Q: The target is a bacterial ABM domain-containing protein, possibly just one domain of it, and the binder is an antibody Fv. How does the starting design sit?

Target: MVGGLKVILVKAGHEQEFERLFGELRETMREREPGCLLYALLRSQTNSRSYIVQEQYRDQASLDAHETSEHGKIYFPKIRAVLESITVEYFDVVIS

Starting design: VH: EVQLVESGGGLVQPGGSLRLSCAASEITVSRYDMRWVRQAPGKGLEWVSDIDGDSDIYYADSVKGRFSISRDNSKNTMYLQMSDLRAEDTAVYYCARARGWSGDGFDVWGQGTTVTVSS VL: DIQMTQSPASLSASVGDRVTISCQASQDIDKALNWYQHKPGRAPKLLIFDAKLLNTGVPSRFSGSGSGTHFTLTISSLQPEDIATYYCLQGYSTPSTFGGGTKVEIK

Here is the predicted structure of the unmutated complex.
Amino acid sequence: MVGGLKVILVKAGHEQEFERLFGELRETMREREPGCLLYALLRSQTNSRSYIVQEQYRDQASLDAHETSEHGKIYFPKIRAVLESITVEYFDVVIS
Amino acid sequence: EVQLVESGGGLVQPGGSLRLSCAASEITVSRYDMRWVRQAPGKGLEWVSDIDGDSDIYYADSVKGRFSISRDNSKNTMYLQMSDLRAEDTAVYYCARARGWSGDGFDVWGQGTTVTVSS
Amino acid sequence: DIQMTQSPASLSASVGDRVTISCQASQDIDKALNWYQHKPGRAPKLLIFDAKLLNTGVPSRFSGSGSGTHFTLTISSLQPEDIATYYCLQGYSTPSTFGGGTKVEIK
Repeated sequence: MVGGLKVILVKAGHEQEFERLFGELRETMREREPGCLLYALLRSQTNSRSYIVQEQYRDQASLDAHETSEHGKIYFPKIRAVLESITVEYFDVVIS
Repeated sequence: EVQLVESGGGLVQPGGSLRLSCAASEITVSRYDMRWVRQAPGKGLEWVSDIDGDSDIYYADSVKGRFSISRDNSKNTMYLQMSDLRAEDTAVYYCARARGWSGDGFDVWGQGTTVTVSS
Repeated sequence: DIQMTQSPASLSASVGDRVTISCQASQDIDKALNWYQHKPGRAPKLLIFDAKLLNTGVPSRFSGSGSGTHFTLTISSLQPEDIATYYCLQGYSTPSTFGGGTKVEIK
């Protein structure tokens, strides 16, 4: 089981567009990524342009399917276009 | 901290052959965009070859017909088969993998393997 | 093929200086421009992708700008560990092409 964390800063004025694009990606993932157990967007209570994505995948193959997905090829470039920064780290799930 | 590890470099005579390997651990080569980049002594970085997520293959003009990129998903390894080696092919060879969110940015690299083509 | 012209070829600056490196593409590449740092004996390191997005773990003193044909990499306050050669790379079309590199040294 693989956990993930994305830390995101959205370009000023693009917050609503980012949330819309993320919502579309998430709905598509619900249909096409059965190995994705969690994909949640959280907005900072103190910085409205700062977000976290919480991720969980059944196994490494499920994370690979996400990263190389056809829907990712559509949505990842669109999401990148509205970001100022992004950092990504993946983790072993120790306790769940 | 995963890693790509190149191997198979060495000293070879002009016209000779070598196969470079790029072995991945804790990350996957299958369906990812993968790349070879080289640096000759005293020169800049030069792109050599790509194999993309759909297994389409691309080469620099300087190596077309002599080099062959491939991957073996069962061994989680990418290869560069080099034939008809020339002095100009002397370089450190790096392999790299992209991530989906970085587009054409290759953010995972090996530490390189040295190929020396000399009489 | 898309040619990438990088300038200057080398520069020398003091710790704390603002450093700017240029990259010019022979045709419009939109935002498909990446910046790499390369130190002798080390793997290349991705600094910036999509012209201006900072890669994970890269210090915030690095920034990228530009689109189309003209791009810059800026180091807002040069540090000793920033001694390296910097390369731009276009990913707009195959073959991908590096700029000639910019060697940055400390005075």

A: The structures and binding effects described here are all inferred by computation rather than observed. Numbering runs sequentially along each chain; H: and L: mark the heavy and light chains, and target residues have no prefix.

CDR-H1 lies along a helix, where H:T28 hydrogen-bonds to D64, H:Y32 bonds to D64 and E67, and H:R31 rests against T68. H:D54 forms a salt bridge with K73 near the like-charged E70, and the backbone of H:W101 bonds to R80. In the light chain, L:D50 pairs with R80, L:T56 bonds to the backbone of V88, and L:K31 and L:K52 lie near K11.

Q: Is the H:T28I variant predicted to be better, worse or tied?

A: Worse. Isoleucine adds contact with A61 and bonds to D64 through its backbone, but lacks threonine's hydroxyl. The acidic D64 probably favors that hydrogen-bond donor over extra hydrocarbon. The start remains the working design.

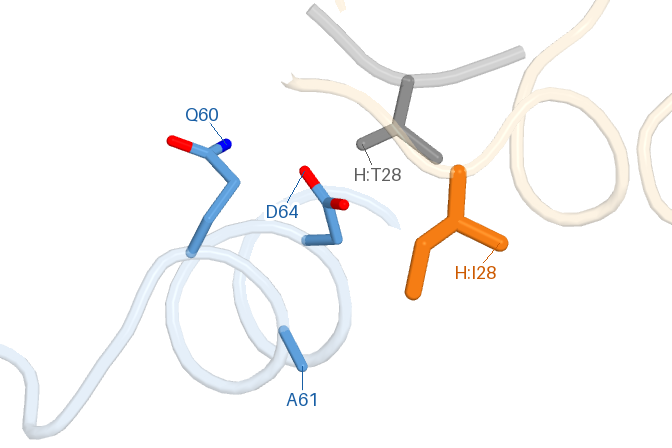
H:T28I beside Q60, A61 and D64, with the old side chain gray, the new one orange and target residues blue. Only one of the repeated predictions is pictured each time, with dashes for its possible hydrogen bonds; the text goes by what most predictions agree on, which may be fewer bonds.

Q: Does H:R31F + H:R99N + L:K52Y gain or lose predicted affinity against the working design?

A: It gains a great deal and becomes the working design. H:F31 spreads over D64, A65 and T68, where arginine met only T68. In CDR-H3, H:N99 settles against E67, which arginine only grazed. L:Y52 replaces a positive charge near K11 with a ring that lies against that lysine, and hydrogen-bonds to it and to the backbone of R80 and L83. H:W101 also gains K6 and I79, though it loses its R80 bond. Relieved repulsion and a closer fit plausibly both help, but no single substitution can be credited.

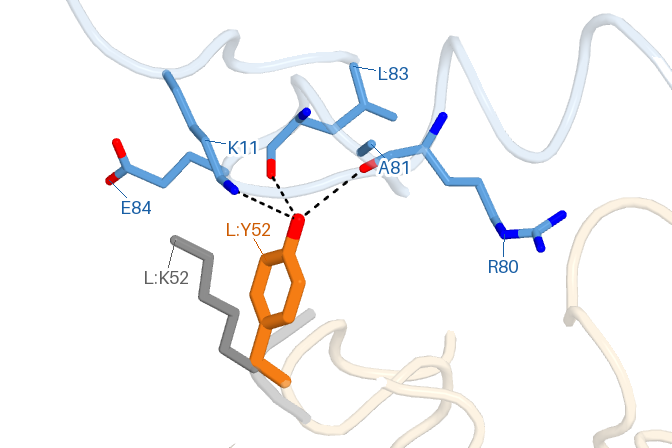
L:K52Y with K11, R80, A81, L83 and E84.

Q: With H:G100P, would the binder be expected to hold the target more firmly?

A: Yes, more firmly, so proline is carried forward. It gives up glycine's backbone bond to E67, keeps the one to R80 and rests on T68. Next door, H:N99 now hydrogen-bonds to E67, and H:W101 regains its R80 bond. Proline restricts the backbone, so it may steady CDR-H3 in a shape that suits this surface.

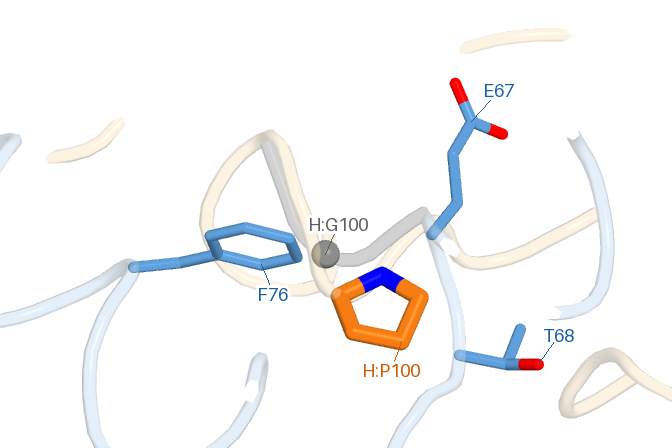
H:G100P with E67, T68 and F76.

Q: If we make H:E26S + H:S102Y, do we lose predicted affinity?

A: No, we gain it, and both join the working design. H:S26, in CDR-H1, makes a backbone hydrogen bond to Q60, which glutamate hardly reached. H:Y102 only brushes V88, as serine brushed R80. Removing a negative charge near an acidic helix might help, but these small contact changes explain little.

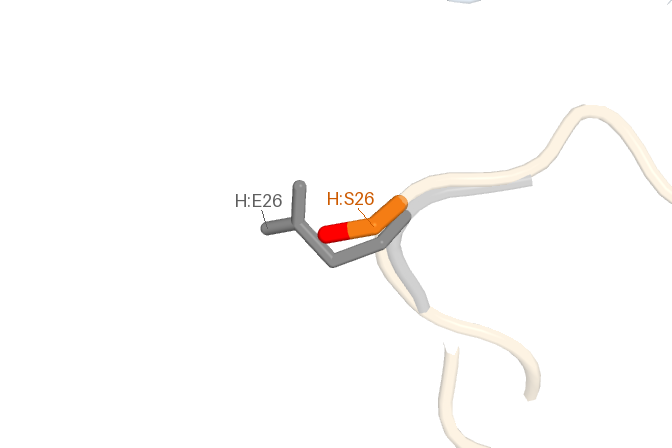
H:E26S, with no target residue close enough to be drawn.

Q: Better, worse or a tie in the predictions: H:F31L + H:Y32H + H:R97L?

A: Far worse, so the working design stands. H:L31 keeps D64 but lets go of A65 and T68. H:H32 still bonds to E67, but loses tyrosine's bond to D64 and its contact with T68. H:L97 has no lasting contact where arginine skimmed E67. The smaller CDR-H1 side chains seem to cover the helix poorly, though the blame cannot be divided.

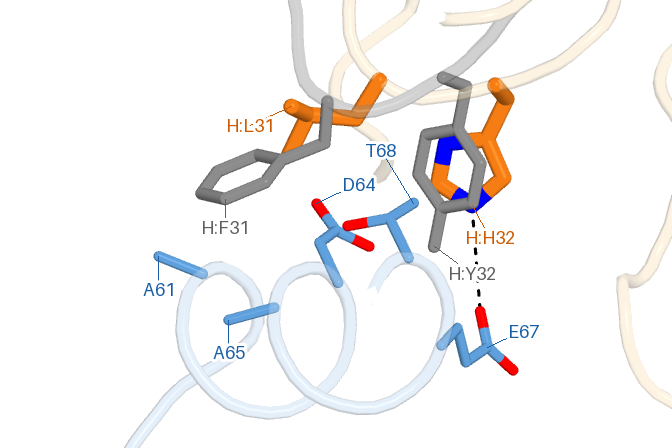
H:Y32H and H:F31L with A61, D64, A65, E67 and T68.

Q: Which way does computed affinity move with H:Y102R + L:Y52N + L:L54A?

A: Sharply down, and none is kept. L:N52 loses tyrosine's contact with K11 and its bonds to the backbone of R80 and L83, probably because it is too short. Positions H:102 and L:54 remain marginal, near V88 and I86 respectively, so the missing tyrosine at L:52 is the likeliest cause.

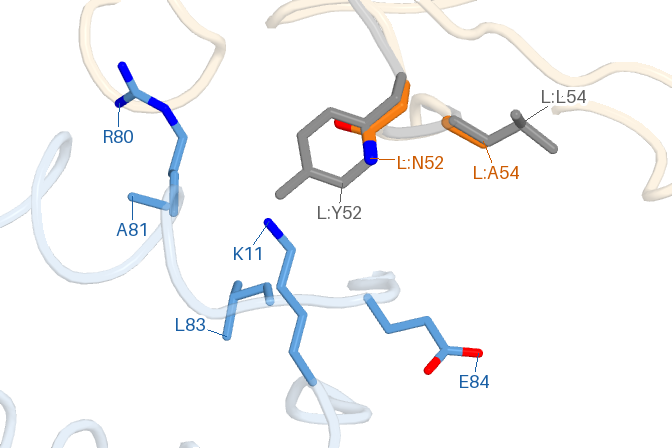
L:Y52N and L:L54A with K11, R80, A81, L83 and E84.

Q: Would H:T28F + L:L53T + L:L54Y give a firmer modelled hold?

A: No, a much weaker one, and the working design is unchanged. H:F28 reaches Q60 and A61 but gives up the side-chain bond to D64. L:T53 scarcely meets R80 and L83, which leucine lay against. L:Y54 gains contact with E84 and S85 and a backbone bond to I86, while H:F31 and H:P100 both leave T68. The gains along the strand apparently cannot repay the losses on the helices.

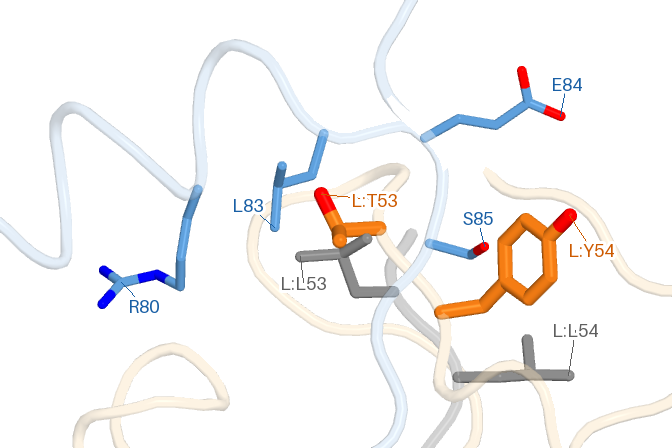
L:L53T and L:L54Y with R80, L83, E84 and S85.

Q: Is L:D50Y predicted to cost affinity?

A: Yes, affinity falls, so aspartate stays. Tyrosine lies against R80 and A81 but cannot form the salt bridge to R80. This suggests that pairing with the arginine's charge is worth more than covering a little extra surface.

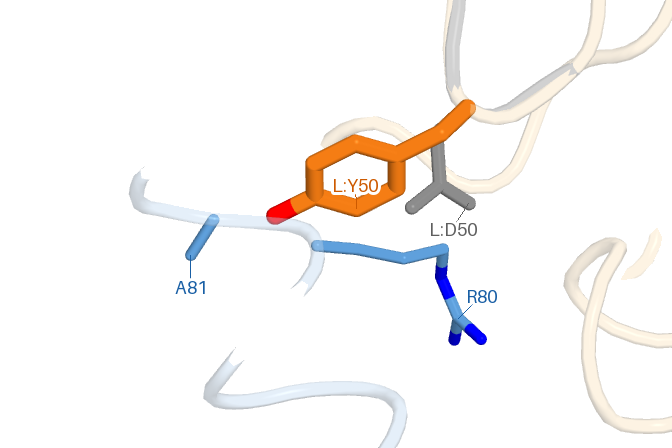
L:D50Y with R80 and A81.

Q: How would the predictions tag H:Y32S: better, worse or tie?

A: Far worse, so tyrosine stays. It bonds to D64 and E67 and lies across both and T68, whereas serine hardly reaches D64. H:T28 also loses its backbone bond to D64, and H:F31 leaves A65 and T68. A hydroxyl alone seems insufficient: the ring probably delivers it to the helix and supports the neighboring residues.

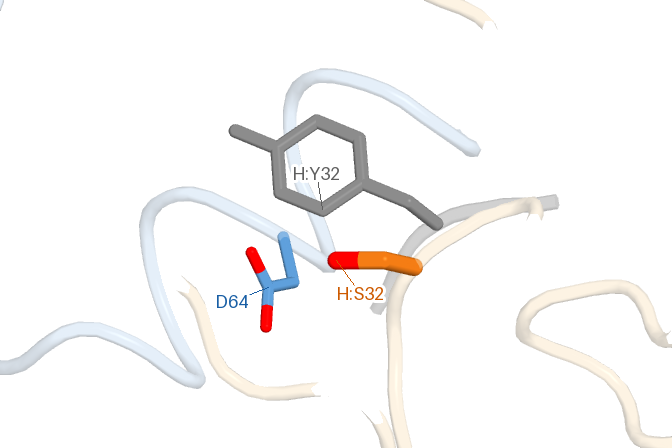
H:Y32S near D64, with the old binder laid onto the new pose.

Q: Does H:Y102L + L:D50E + L:Y52G gain or lose affinity in the predictions?

A: It loses heavily and is set aside. L:E50 preserves the R80 salt bridge, and H:L102 is as peripheral as the tyrosine it replaces. L:G52, with no side chain, loses the contacts with K11, R80 and L83. That again points to L:52, without isolating it.

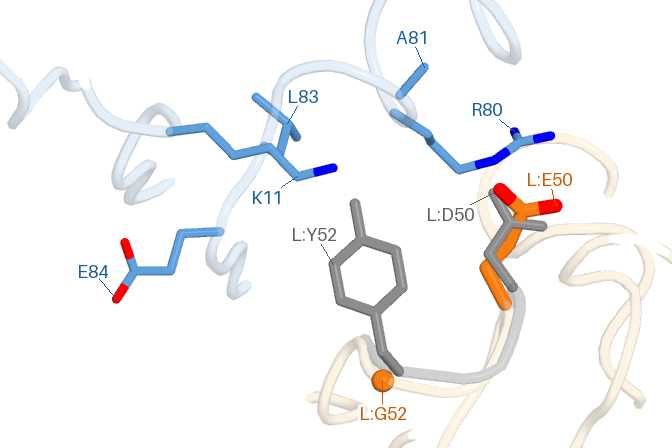
L:Y52G and L:D50E with K11, R80, A81, L83 and E84.

Q: Had the choice been H:S26T + H:G103L + L:L53H, would the predicted grip be firmer?

A: No, far weaker, and nothing carries forward. The variant cannot be placed reliably on the target, so its contacts offer no explanation. In the working design, H:S26 bonds to Q60, H:G103 skims R80, and L:L53 lies against R80 and L83. Larger or more polar groups near R80 might disturb the fit, but that is conjecture.

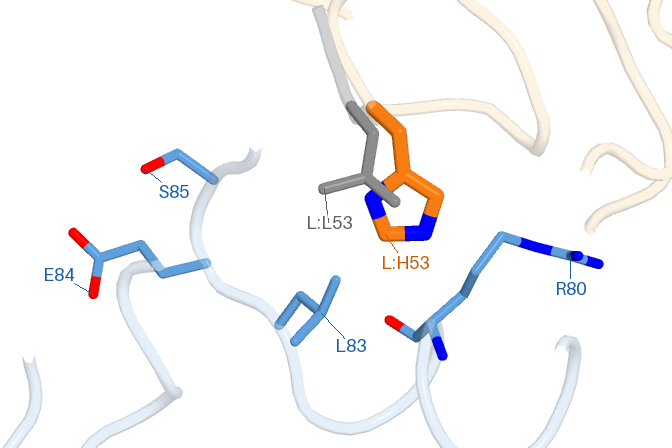
L:L53H with R80, L83, E84 and S85, the variant laid onto the earlier design's pose.

Q: If we make H:F31Y + H:Y102R + L:D50E, does computed affinity fall?

A: Yes, steeply, so the working design holds. Yet H:Y31 covers the same D64, A65 and T68, L:E50 keeps the salt bridge, and H:R102 only brushes R80 and V88. L:T56 slips off T87, but the contacts do not account for so large a drop.

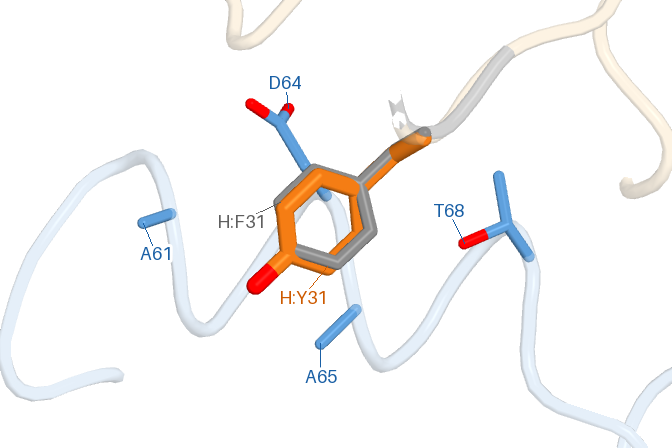
H:F31Y with A61, D64, A65 and T68.

Q: Is H:Y32W + H:Y102K + H:G103R a predicted improvement, setback or tie?

A: A large setback, and it is dropped. No dependable binding arrangement emerges, so any reason is tentative. Tryptophan may not fit tyrosine's place against D64, E67 and T68, and two new positive charges in CDR-H3 could be repelled by R80.

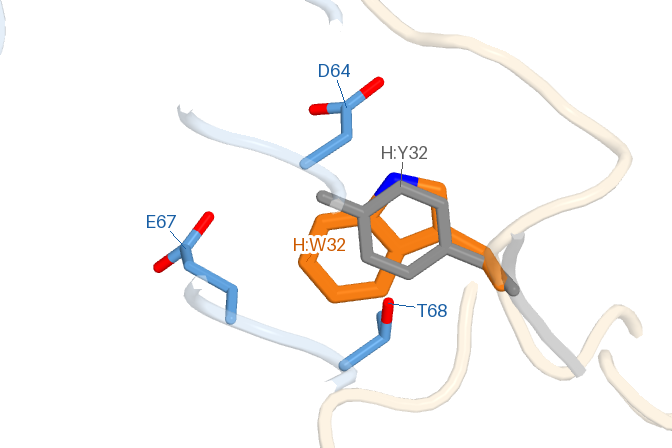
H:Y32W with D64, E67 and T68.

Q: Is affinity expected to rise or fall with H:Y32D + L:Y52R?

A: To fall a long way, so both tyrosines stay. H:D32 puts a negative charge beside D64 and loses the bonds to D64 and E67. L:R52 bonds to the backbone of A81 and L83, but brings a positive charge beside K11. The binder shifts, with H:S30 picking up D64 and E67 while H:F31 leaves D64 and A65. Repulsion at both sites is a plausible cause.

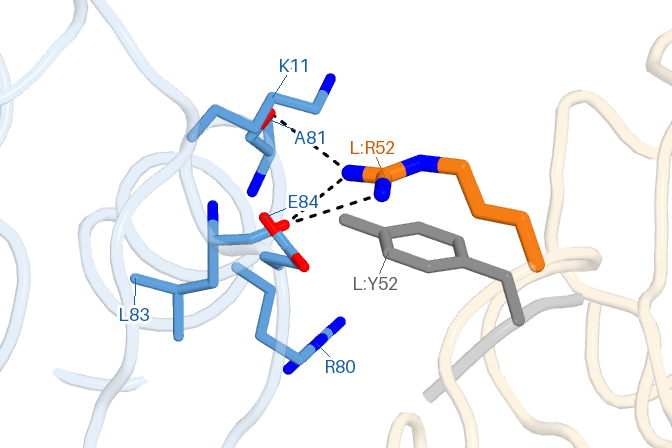
L:Y52R with K11, R80, A81, L83 and E84.

Q: Would H:T28L + H:P100Y + L:L54F be predicted to hold on more firmly?

A: No, much less firmly, and none is adopted. H:L28 touches A61 but lacks the side-chain bond to D64. H:Y100 trades T68 for G72, K73 and P77, with a bond to the K73 backbone, while L:F54 stays at the fringe near I86. H:R97 gains a salt bridge to E67, but H:F31 loses T68. The new contacts apparently do not make up for threonine's hydroxyl and proline's constraint.

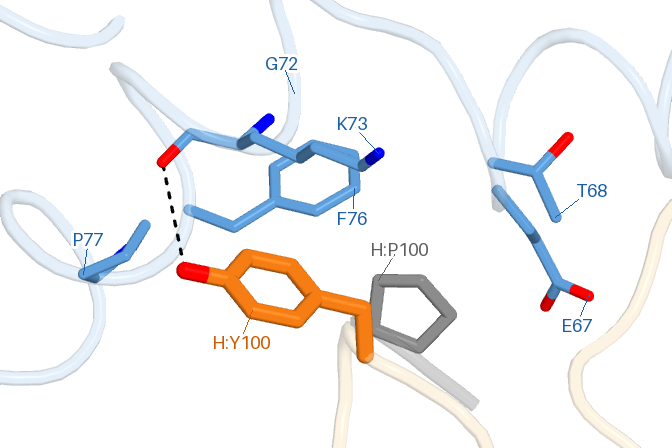
H:P100Y with E67, T68, G72, K73, F76 and P77.

Q: Do we lose predicted affinity with H:N99G + H:P100Y?

A: Yes, a great deal, so the working design stays. H:G99 loses asparagine's bond to E67. H:Y100 touches T68, S69 and K73 and bonds to E67 backbone to backbone, and H:R97 again pairs with E67, but H:D54 comes close to the like-charged E70. Glycine in and proline out probably loosens the loop, although the two effects cannot be separated.

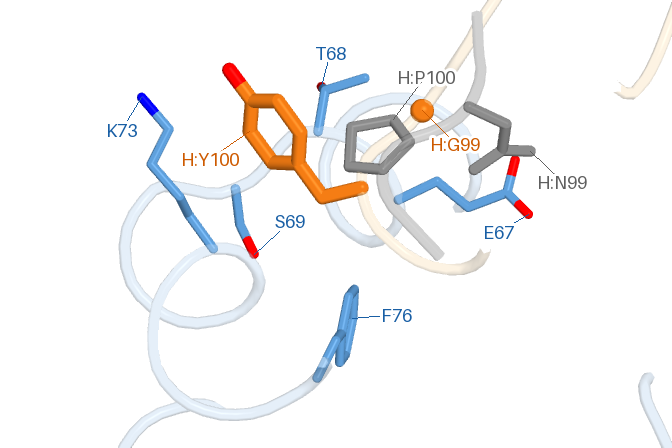
H:P100Y and H:N99G with E67, T68, S69, K73 and F76.

Q: Which design comes out best overall?

A: The one carrying H:E26S + H:R31F + H:R99N + H:G100P + H:S102Y + L:K52Y. It is predicted to bind far better than the start, with a confidently modelled interface.

Final design: VH: EVQLVESGGGLVQPGGSLRLSCAASSITVSFYDMRWVRQAPGKGLEWVSDIDGDSDIYYADSVKGRFSISRDNSKNTMYLQMSDLRAEDTAVYYCARANPWYGDGFDVWGQGTTVTVSS VL: DIQMTQSPASLSASVGDRVTISCQASQDIDKALNWYQHKPGRAPKLLIFDAYLLNTGVPSRFSGSGSGTHFTLTISSLQPEDIATYYCLQGYSTPSTFGGGTKVEIK

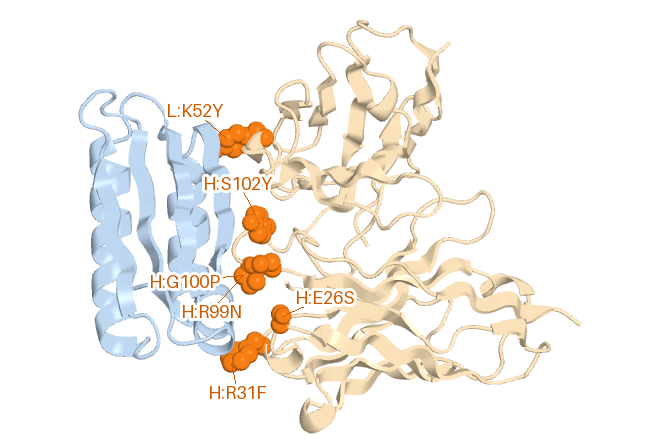
The final complex, with the target pale blue, the binder pale orange and side chains that differ from the start as orange spheres.

Q: What does this target want from a binder?

A: Along the acidic helix bearing D64 and E67, the predictions favor neutral hydrogen-bond donors at H:T28, H:Y32 and H:N99, with the ring of H:F31 covering A65 and T68. In CDR-H3 they favor a compact, rigid H:P100, beside H:W101, which rests against K6, F76 and I86 and was never varied. Around R80 they favor the negative charge of L:D50, flanked by the nonpolar L:F49 and L:L53, with the neutral aromatic L:Y52 reaching both K11 and the target's backbone.

They disfavor hydrophobic replacements for H:T28, shortening either of the tyrosines at H:32 and L:52, and placing like charges beside D64 or K11, though much of that evidence comes from combined substitutions. Extra contact that comes at the cost of the D64 side-chain bond or the R80 salt bridge is predicted to be a poor trade.